# A nanobody on an imine deaminase: reading the substitutions one by one

## The starting design and how it sat

The target was reactive intermediate/imine deaminase, a member of a widespread protein family that clears reactive metabolic by-products. The binder was a nanobody, a single antibody domain that reaches its target through three loops, CDR1, CDR2 and CDR3. Nothing here was measured: the structures were modelled, and every verdict on binding came from how a structure prediction model judged the interface.

Target sequence: MSTITDKKVVAASDAPPAVGPYSQGIRTGNFVYLAGQIPLVGDSGKLVDGGITEQTEQVIANIKALLASQGLDLGAVVKSTVFLYDMNDFAAMNAVYSKHFTAPYPARSTIQVARIPKDSLVEIEVVAVAA

Starting nanobody: QVQLQESGGGSVQPGGSLTLSCAASGYTLEDYDVGWFRQAPGKENEGVAAIGPKGRFITYADSVKGRFTISRDNAKDTVYLRMNSLKPEDTAIYYCASKEFDFDFFGNPEYWGQGTQVTVSS

Here is the predicted structure of the unmutated complex.
């Protein structure tokens, strides 16, 4: 339990900054926990133009930027949770997801929610493990 | 300068209709949650309706459900409140307000309009 007190902020300047009482991510030991990413474009504070395909690409880009700050890539992801505004977008989201994640895939949950911040169509949070 | 300006208020008889408009200048409203609030004489400010930046999230106070409709036209940086079947209890100053990014919209809006009076009386 005393080893769990090592809690370091994960941040990347090319991912959306934290705008509330949360960190973009937290690293403790080998585990990296990322805040859920919405399709904001870097430091602009604006959503990427387009629908579910473009938004999923941007979310994954934001995740990649945060992992890269820790010397990691998507291959380090062991758990992902996908929040969809509309479950009918699953196939289009999954097509993008499958371009970026490779076997062995993270454990994954996908659920429909009542609202995502900024009226985003998708939000993804991940847990990664460093070597 | 960031400004919100309400218009469309006025006097109407019970059962009548009005449409309020809230126009933004000095910023792009499409990135903001926008809500309508009202304050009747001797009462606290209350939330009436809210709409998310892309128009997907919409909520209403119970007292206005089925009678009021909120909508937005992001190309014009304008949000509307269509009020049908108006009652004397709807008499109030109506304000629009906006907030960029927060689930706690009704708790702490960032920008407020000046208000427009709606009076429902025979």
């Amino acid at each position: 339990m005393s080893t769990i007190t090592d809690k370091k902020v994960v941040a990347a300047s090319d991912a959306p900054p934290a705008v509330g009482p949360y960190s973009q991510g937290i690293r403790t030991g080998n585990f990296v926990y990322l805040a859920g990413q919405i399709p904001l474009v870097g430091d602009s504070g604006k959503l990427v133009d387009g629908g579910i395909t473009e938004q999923t690409e941007q979310v994954i880009a934001n995740i990649k930027a945060l992992l890269a700050s820790q010397g990691l890539d998507l291959g380090a992801v062991v758990k992902s949770t996908v929040f969809l505004y509309d479950m009918n977008d699953f196939a289009a989201m999954n097509a993008v997801y499958s371009k970026h994640f490779t076997a062995p895939y993270p454990a994954r949950s996908t659920i429909q929610v009542a609202r995502i911040p900024k009226d985003s169509l998708v939000e993804i949070e991940v847990v990664a493990v460093a070597a | 300068q960031v400004q919100l300006q309400e218009s469309g208020g006025g006097s109407v008889q019970p059962g009548g209709s009005l449409t309020l408009s809230c126009a933004a200048s000095g910023y792009t409203l499409e990135d903001y949650d926008v809500g309508w609030f009202r304050q009747a004489p001797g009462k606290e400010n209350e939330g009436v309706a809210a709409i998310g930046p892309k128009g997907r999230f919409i909520t209403y106070a119970d007292s206005v459900k089925g009678r009021f409709t909120i909508s937005r036209d992001n190309a014009k940086d304008t949000v509307y409140l269509r009020m049908n079947s108006l009652k004397p209890e709807d008499t109030a100053i109506y304000y629009c307000a906006s907030k960029e990014f927060d689930f706690d919209f009704f708790g702490n809006p960032e920008y407020w309009g000046q208000g427009t009076q709606v009076t429902v009386s025979s």

Both chains are numbered sequentially from their first residue, so the nanobody numbers are not a standard antibody scheme.

In the model, the nanobody sat on target loops rich in charge. From CDR1, Asp31 paired with the target's Lys46 and Asp33 with its Arg115. In CDR2, Pro53 and Lys54 lay against Asp119, Arg56 reached Tyr85, Asp119 and Leu121, and Phe57 covered Arg115. In CDR3, Glu100 paired with Lys118, while Phe101 and Phe103 rested on Pro117. This was the first baseline.

## Glycine for Asp33, leucine for Phe101

The first candidate put glycine in place of Asp33, which had formed a salt bridge with the target's Arg115, and leucine in place of Phe101, which had packed against Val19, Pro117 and Lys118. The pair was predicted to weaken binding, so the baseline stood. The model offered no placement of the new residues that could be trusted. One likely factor is charge: glycine has none to offer Arg115.

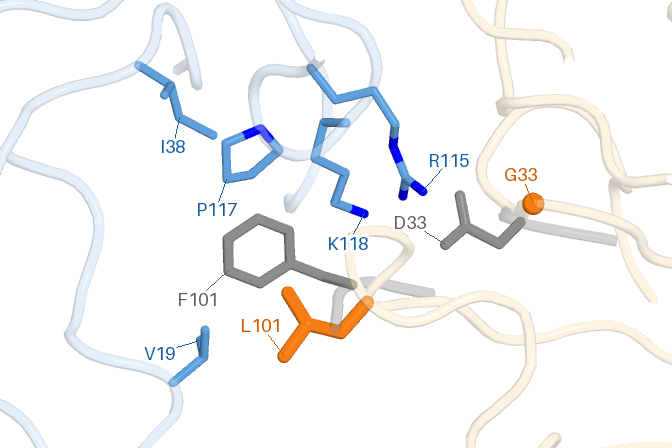
Glycine in place of Asp33 and leucine in place of Phe101, with the old side chains gray, the new ones orange and target residues including Arg115, Pro117 and Lys118 blue. Here and below, any dashes link polar atoms that lie close in one sampled model; the discussion ignores those that don't recur across predictions.

## Valine for Phe57, tyrosine for Phe103

Next came valine in place of Phe57, the CDR2 residue lying on the target's Arg115, together with tyrosine in place of Phe103, the CDR3 residue against Pro117. This candidate was expected to hurt binding and was set aside. Its contacts could not be read with confidence. Valine is smaller than phenylalanine and has no ring, which may have left Arg115 less well covered.

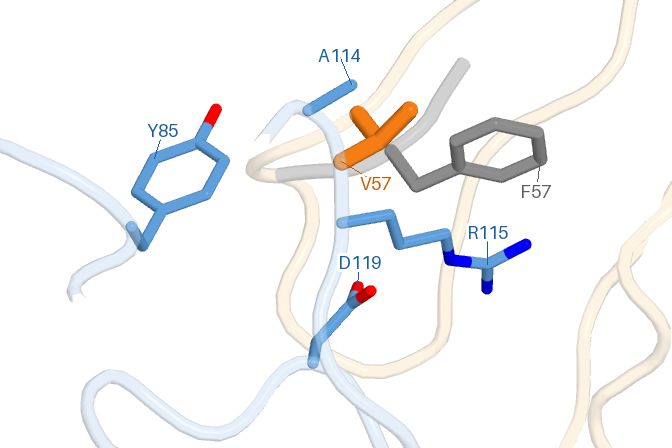
Valine in place of Phe57, near the target's Tyr85, Arg115 and Asp119.

## Serine for Arg56, tryptophan for Phe101

Arg56 was the busiest CDR2 residue. Its side chain hydrogen-bonded to the backbone of the target's Asp119, its own backbone bonded to Tyr85, and it packed on Tyr85, Asp119 and Leu121. This candidate placed serine there, and tryptophan in place of Phe101. Binding was predicted to diminish, and the baseline was kept. No dependable pose emerged. Serine is probably too small to cover the surface that Arg56 had covered.

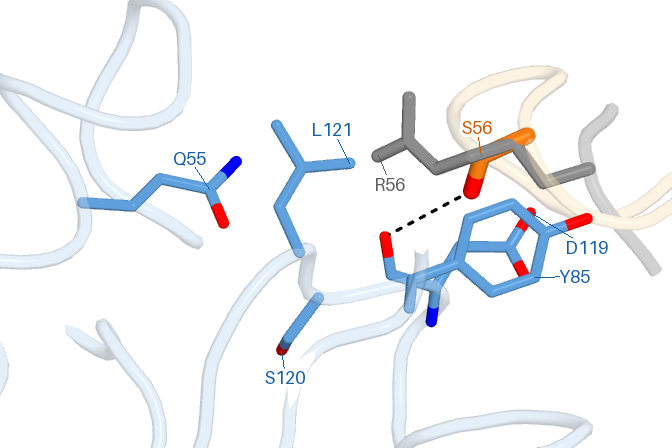
Serine in place of Arg56, beside the target's Tyr85, Asp119 and Leu121.

## Threonine for Pro53, leucine for Phe57

Here threonine took the place of Pro53, which had packed on the target's Lys118 and Asp119, and leucine the place of Phe57, over Arg115. The combination was predicted to weaken binding, leaving the baseline unchanged. Again the model did not settle on a reliable arrangement. Leucine is greasy but not aromatic, so the loss of the ring facing Arg115 may have contributed.

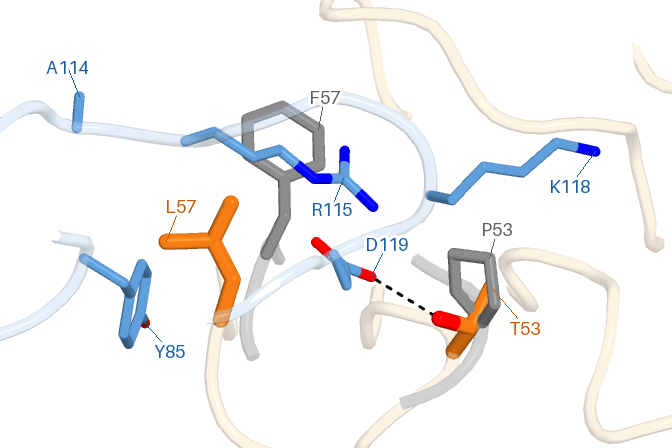
Threonine in place of Pro53 and leucine in place of Phe57, near the target's Arg115, Lys118 and Asp119.

## Arginine for Phe57, tyrosine for Glu100, arginine for Phe103

Three substitutions came together: arginine in place of Phe57, on the target's Arg115; tyrosine in place of Glu100, which had formed a salt bridge with Lys118; and arginine in place of Phe103, on Pro117. The set was expected to hurt binding and was not carried forward. The contacts were too uncertain to describe. A plausible reason is repulsion, since an arginine at position 57 would bring positive charge towards Arg115.

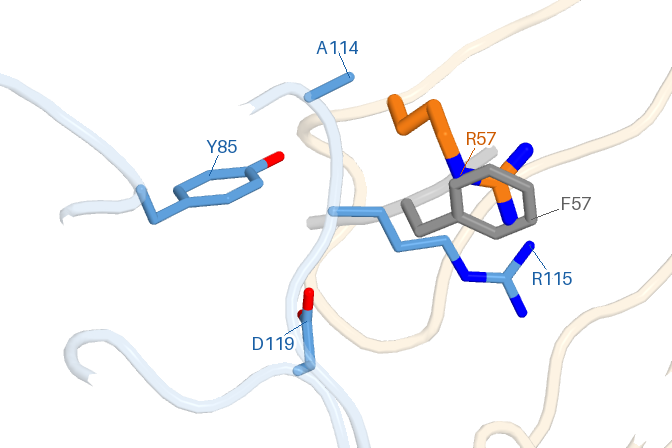
Arginine in place of Phe57, near the target's Tyr85, Arg115 and Asp119.

## Glutamate for Pro53, tyrosine for Arg56

This candidate returned to two CDR2 positions, with glutamate in place of Pro53, the residue against the target's Lys118 and Asp119, and tyrosine in place of Arg56, the residue spanning Tyr85, Asp119 and Leu121. It was predicted to strengthen binding and became the new baseline. Glu53 formed a salt bridge with Lys118 and a backbone hydrogen bond to Asp119. Tyr56 packed on the same three residues as Arg56 had. Elsewhere, Lys54 gained contact with Leu47 and Phe57 a backbone bond to Asp119, while Glu100 lost its salt bridge. The opposite charges of Glu53 and Lys118 probably helped, though the two substitutions were not separated.

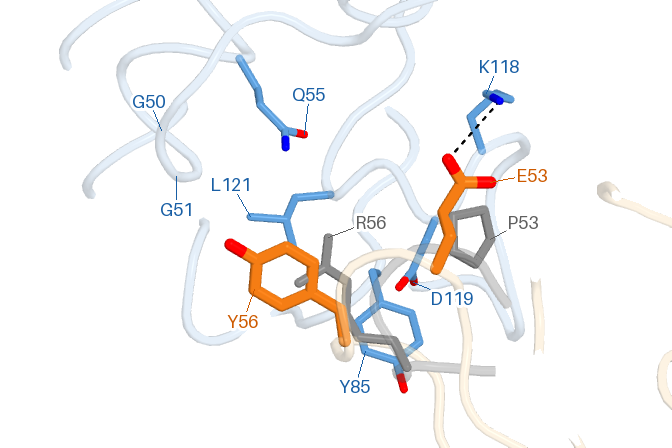
Glutamate in place of Pro53 and tyrosine in place of Arg56, near the target's Tyr85, Lys118, Asp119 and Leu121.

## Tryptophan for Tyr56, leucine for Phe57, alanine for Phe105

On the new baseline, tryptophan replaced Tyr56, which lay on the target's Tyr85, Asp119 and Leu121. Leucine replaced Phe57 and alanine replaced Phe105, both of which packed on Arg115. The result was a large predicted loss of binding, and the baseline held. The new side chains had no trustworthy placement. Two aromatic rings over Arg115 had gone at once, which may account for part of the drop.

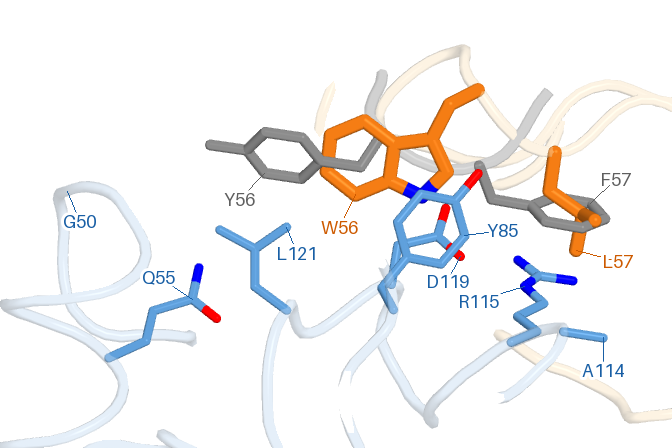
Tryptophan in place of Tyr56 and leucine in place of Phe57, near the target's Tyr85, Arg115, Asp119 and Leu121.

## Leucine for Tyr56, glutamate for Asp102

Now leucine stood in for Tyr56, with its contacts to the target's Tyr85, Asp119 and Leu121, and glutamate for Asp102, a CDR3 residue with no steady target contact at this stage. The candidate was predicted to weaken binding and was dropped. Curiously, Leu56 kept every listed contact of the tyrosine, and Glu102 stayed as detached as Asp102. The one recorded loss was Phe57's backbone bond to Asp119. The contacts explain the result only in part; leucine's lack of a ring and a hydroxyl may matter too.

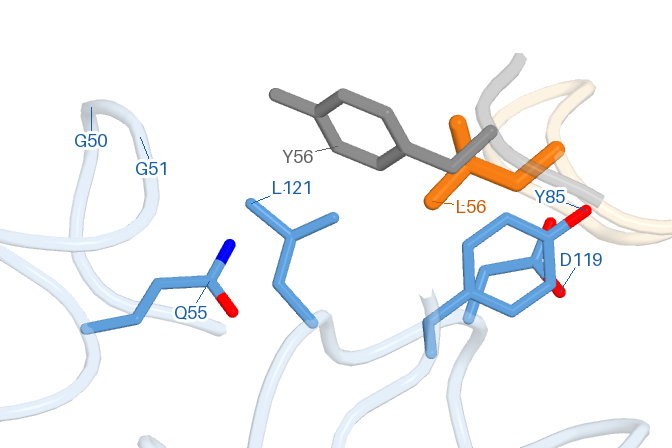
Leucine in place of Tyr56, near the target's Tyr85, Asp119 and Leu121.

## Glycine for Asp31, tryptophan for Phe57, glycine for Phe101

This candidate spanned all three loops. Glycine replaced Asp31, which no longer had a steady contact; tryptophan replaced Phe57, on the target's Arg115 and backbone-bonded to Asp119; and glycine replaced Phe101, then packed on Arg115 and Pro117. Together they were expected to help binding, and they formed the next baseline. Trp57 kept both of its predecessor's contacts, while the two glycines made only slight contact with Lys118. Phe103 gained a backbone bond to Arg115, and Glu30 lost a salt bridge with Lys46. Tryptophan's larger aromatic surface may have helped over Arg115, but the three changes cannot be told apart.

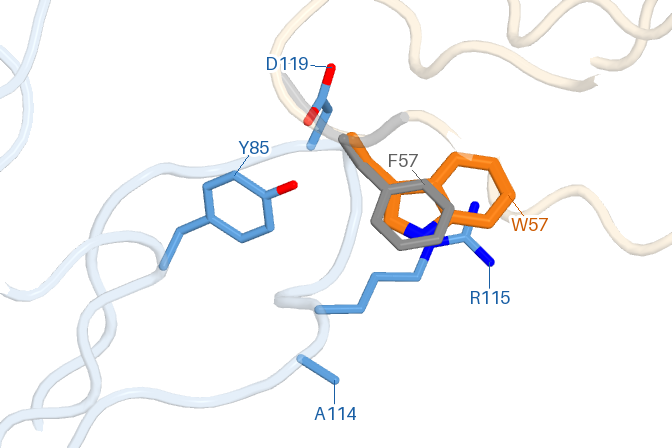
Tryptophan in place of Phe57, near the target's Tyr85, Arg115 and Asp119.

## Leucine for Glu53, proline for Tyr56, proline for Ile58

Leucine took over from Glu53, the salt-bridge partner of the target's Lys118. Proline replaced both Tyr56, on Tyr85, Asp119 and Leu121, and Ile58, which just grazed Tyr85. Binding was predicted to fall sharply, so the baseline remained. The model could not place the altered loop reliably. Among the probable causes, leucine carries no charge to pair with Lys118.

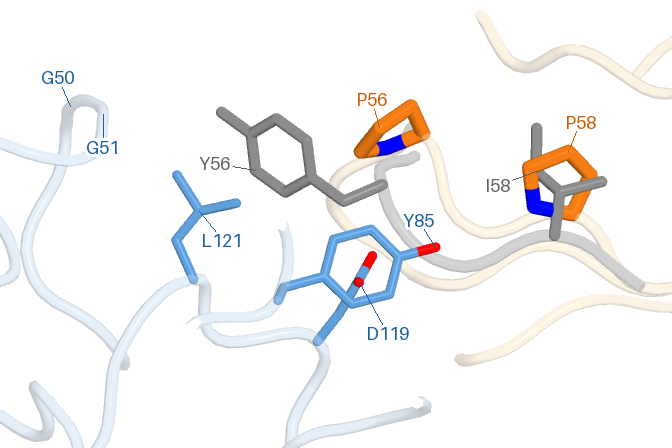
Proline in place of Tyr56 and of Ile58, laid onto the earlier design's pose, near the target's Tyr85, Asp119 and Leu121.

## Arginine for Lys54, leucine for Phe103

Lys54 packed on the target's Leu47 and Asp119 and made a backbone bond to Asp119; arginine took its place. Leucine replaced Phe103, whose backbone bonded to Arg115. The pair was predicted to boost binding and was adopted as the baseline. Arg54 kept the earlier contacts, and its side chain added hydrogen bonds to the backbone of Leu47 and Val48. Leu103 preserved the backbone bond to Arg115. Arginine can form more hydrogen bonds than lysine, a likely contributor, although leucine's share is unknown.

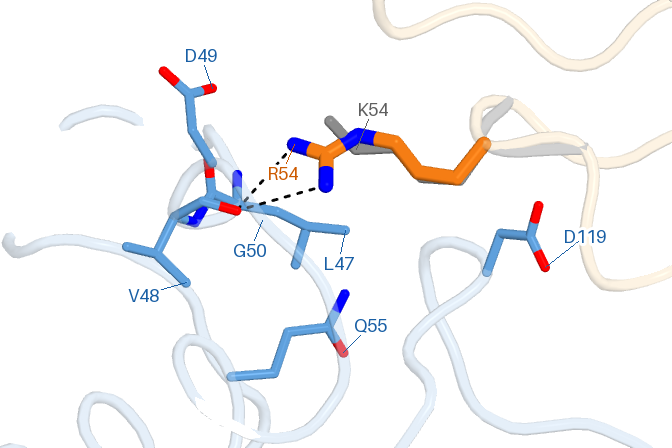
Arginine in place of Lys54, near the target's Leu47, Val48 and Asp119.

## Serine for Gly55, phenylalanine for Trp57

In this candidate serine replaced Gly55, whose backbone bonded to the target's Asp119, and phenylalanine replaced Trp57, which packed on Tyr85 and Arg115 and also bonded to Asp119 through its backbone. It was expected to hurt binding, and the baseline stayed. Both backbone bonds survived, and Asp102 even gained contact with Arg115, but Phe57 no longer touched Tyr85. Its smaller ring system plausibly explains that loss.

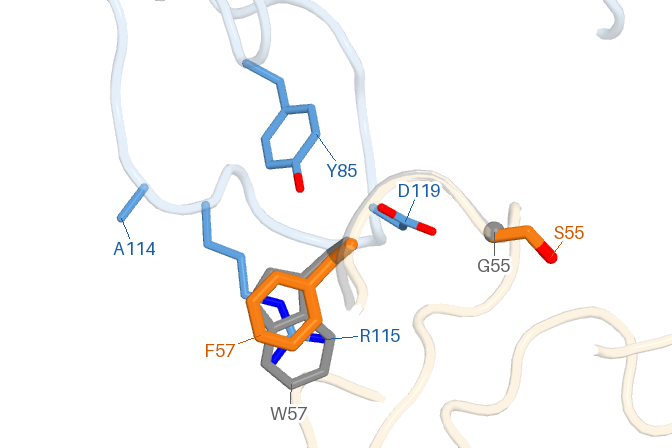
Serine in place of Gly55 and phenylalanine in place of Trp57, near the target's Tyr85, Arg115 and Asp119.

## Glycine for Arg54, glutamate for Asp102

Glycine then replaced Arg54, with its side-chain bonds to the backbone of the target's Leu47 and Val48, and glutamate replaced Asp102, whose side chain now bonded to the backbone of Lys118. The candidate was predicted to diminish binding greatly and went no further. Gly54 retained just the backbone bond to Asp119, whereas Glu102 kept the bond to Lys118. Glu53 and Leu103 each lost a backbone bond, and Trp57 its contact with Tyr85. Having no side chain, glycine could not replace the arginine's reach, a probable part of the loss.

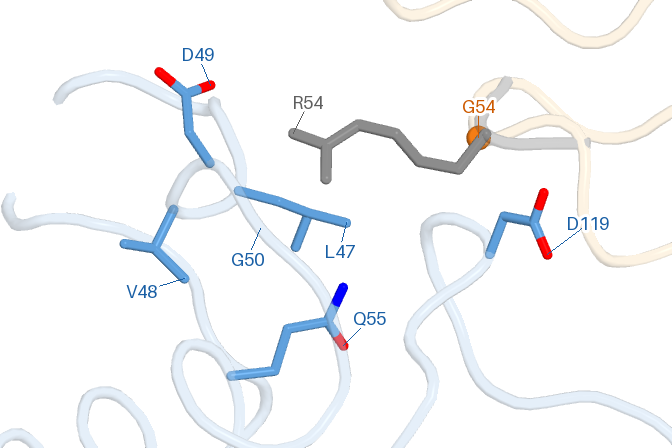
Glycine in place of Arg54, near the target's Leu47, Val48 and Asp119.

## Asparagine for Gly101, asparagine for Asp104

Two CDR3 residues at the edge of the contact changed here: asparagine replaced Gly101, lightly touching the target's Lys118, and Asp104, lightly touching Arg115. Binding was predicted to weaken, and the baseline was retained. Asn101 did gain a hydrogen bond to Lys118, and Leu103 packed on Arg115. Against that, Arg54 lost its bond to Leu47, Asp102 its bond to Lys118, and Leu103 its backbone bond. The new contact apparently did not make up for those losses.

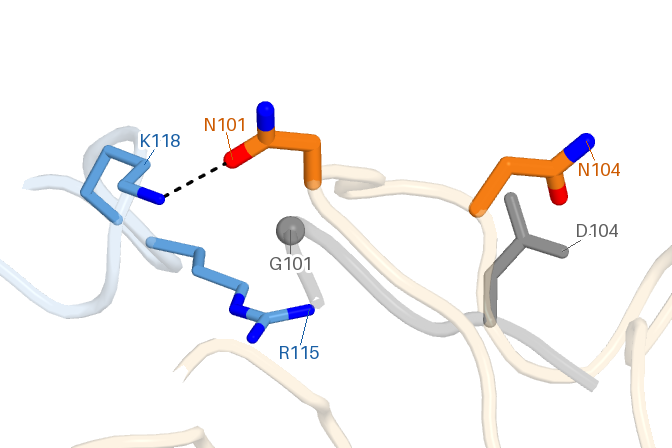
Asparagine in place of Gly101 and of Asp104, near the target's Arg115 and Lys118.

## Arginine for Glu53, lysine for Tyr56, asparagine for Asp102

Arginine replaced Glu53, paired with the target's Lys118; lysine replaced Tyr56, on Tyr85, Asp119 and Leu121; and asparagine replaced Asp102, bonded to the backbone of Lys118. A steep loss of binding was predicted, and the baseline did not move. No contacts could be assigned with confidence. Arginine at position 53 would set positive charge against Lys118, a likely source of trouble.

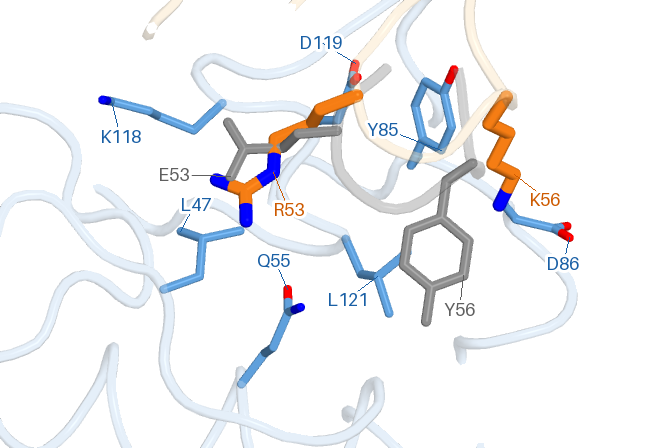
Arginine in place of Glu53 and lysine in place of Tyr56, near the target's Tyr85, Lys118, Asp119 and Leu121.

## Methionine for Gly55, leucine for Tyr56, tyrosine for Trp57

Three neighbours changed together: methionine for Gly55, backbone-bonded to the target's Asp119; leucine for Tyr56, on Tyr85, Asp119 and Leu121; and tyrosine for Trp57, on Tyr85 and Arg115. The trio was expected to hurt binding badly and was rejected. The loop's position became uncertain. Methionine's bulk, where glycine had sat close to the target, may be one reason.

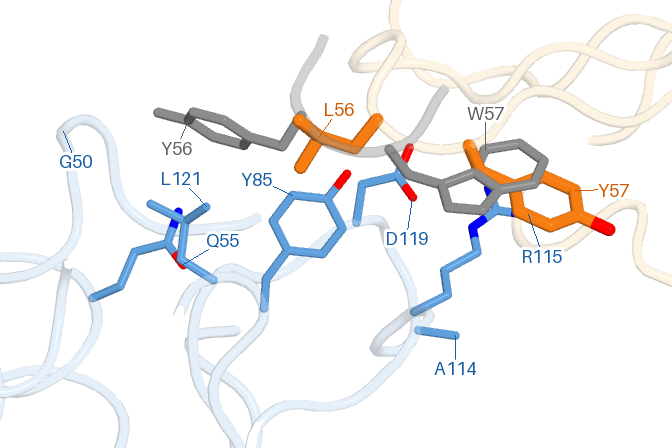
Leucine in place of Tyr56 and tyrosine in place of Trp57, near the target's Tyr85, Arg115, Asp119 and Leu121.

## Glutamine for Tyr56, glutamate for Asp102

Glutamine was placed at Tyr56, the residue covering the target's Tyr85, Asp119 and Leu121, and glutamate at Asp102, bonded to the backbone of Lys118. This candidate was predicted to weaken binding severely, so the baseline persisted. The model gave no firm pose. Glutamine is polar and lacks an aromatic ring, which probably suits Tyr85 and Leu121 less well.

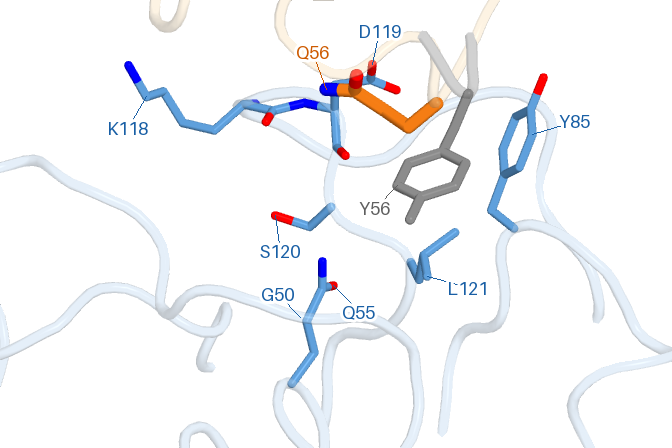
Glutamine in place of Tyr56, laid onto the earlier design's pose, near the target's Tyr85, Asp119 and Leu121.

## Proline for Glu53, phenylalanine for Leu103

The last candidate brought back two residues from the starting design: proline in place of Glu53, with its salt bridge to the target's Lys118, and phenylalanine in place of Leu103, with its backbone bond to Arg115. Binding was predicted to drop heavily, and the baseline stood. Pro53 packed on Asp119 alone, Phe103 hardly met Arg115, and Asp102 lost its bond to Lys118. Proline's lack of charge likely contributed.

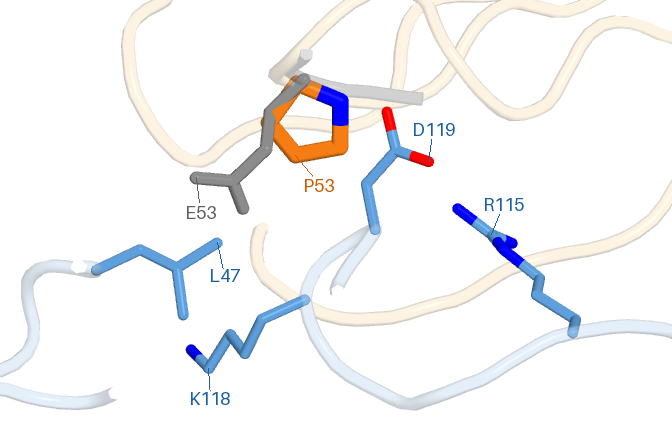
Proline in place of Glu53, near the target's Lys118 and Asp119.

## The design that stood at the end

The overall best was the candidate that introduced Arg54 and Leu103, on top of Gly31, Glu53, Tyr56, Trp57 and Gly101. Its predicted gain over the starting design was large, and its modelled interface was confident.

Final nanobody: QVQLQESGGGSVQPGGSLTLSCAASGYTLEGYDVGWFRQAPGKENEGVAAIGERGYWITYADSVKGRFTISRDNAKDTVYLRMNSLKPEDTAIYYCASKEGDLDFFGNPEYWGQGTQVTVSS

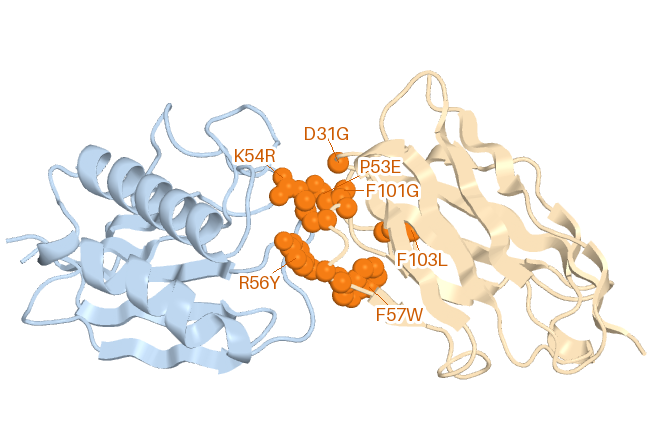
The whole final complex, with the target pale blue, the nanobody pale orange and the side chains that differ from the start shown as orange spheres.

## What this target wants from a binder

The predictions favor a binder that meets this site mainly through CDR2, residues 53 to 57. Every candidate changed at least two residues, so these lessons are leanings rather than proofs.

Position 53 favored a negative charge opposite the target's Lys118; proline, threonine, leucine and arginine all appeared in weaker designs. Position 54 favored a long side chain able to hydrogen-bond to the backbone of Leu47 and Val48, with arginine in the best design and glycine in a much weaker one. Position 55 seemed best left as glycine. Position 56 favored tyrosine over Tyr85 and Leu121, and position 57 a large aromatic over Arg115, with tryptophan the leading choice.

Around this core, Asp33 paired with Arg115 and Asp102 bonded to the backbone of Lys118. Glutamate at 102 could keep that bond, so its effect remains unclear. Leucine at 103 and glycine at 101 belonged to the best design, but their separate value is unknown.

The predictions advise against adding positive charge near Arg115 and Lys118, shrinking the aromatics at 56 and 57, or adding bulk at 55. They also caution that one new contact, like that of Asn101, may not repay the loss of several others.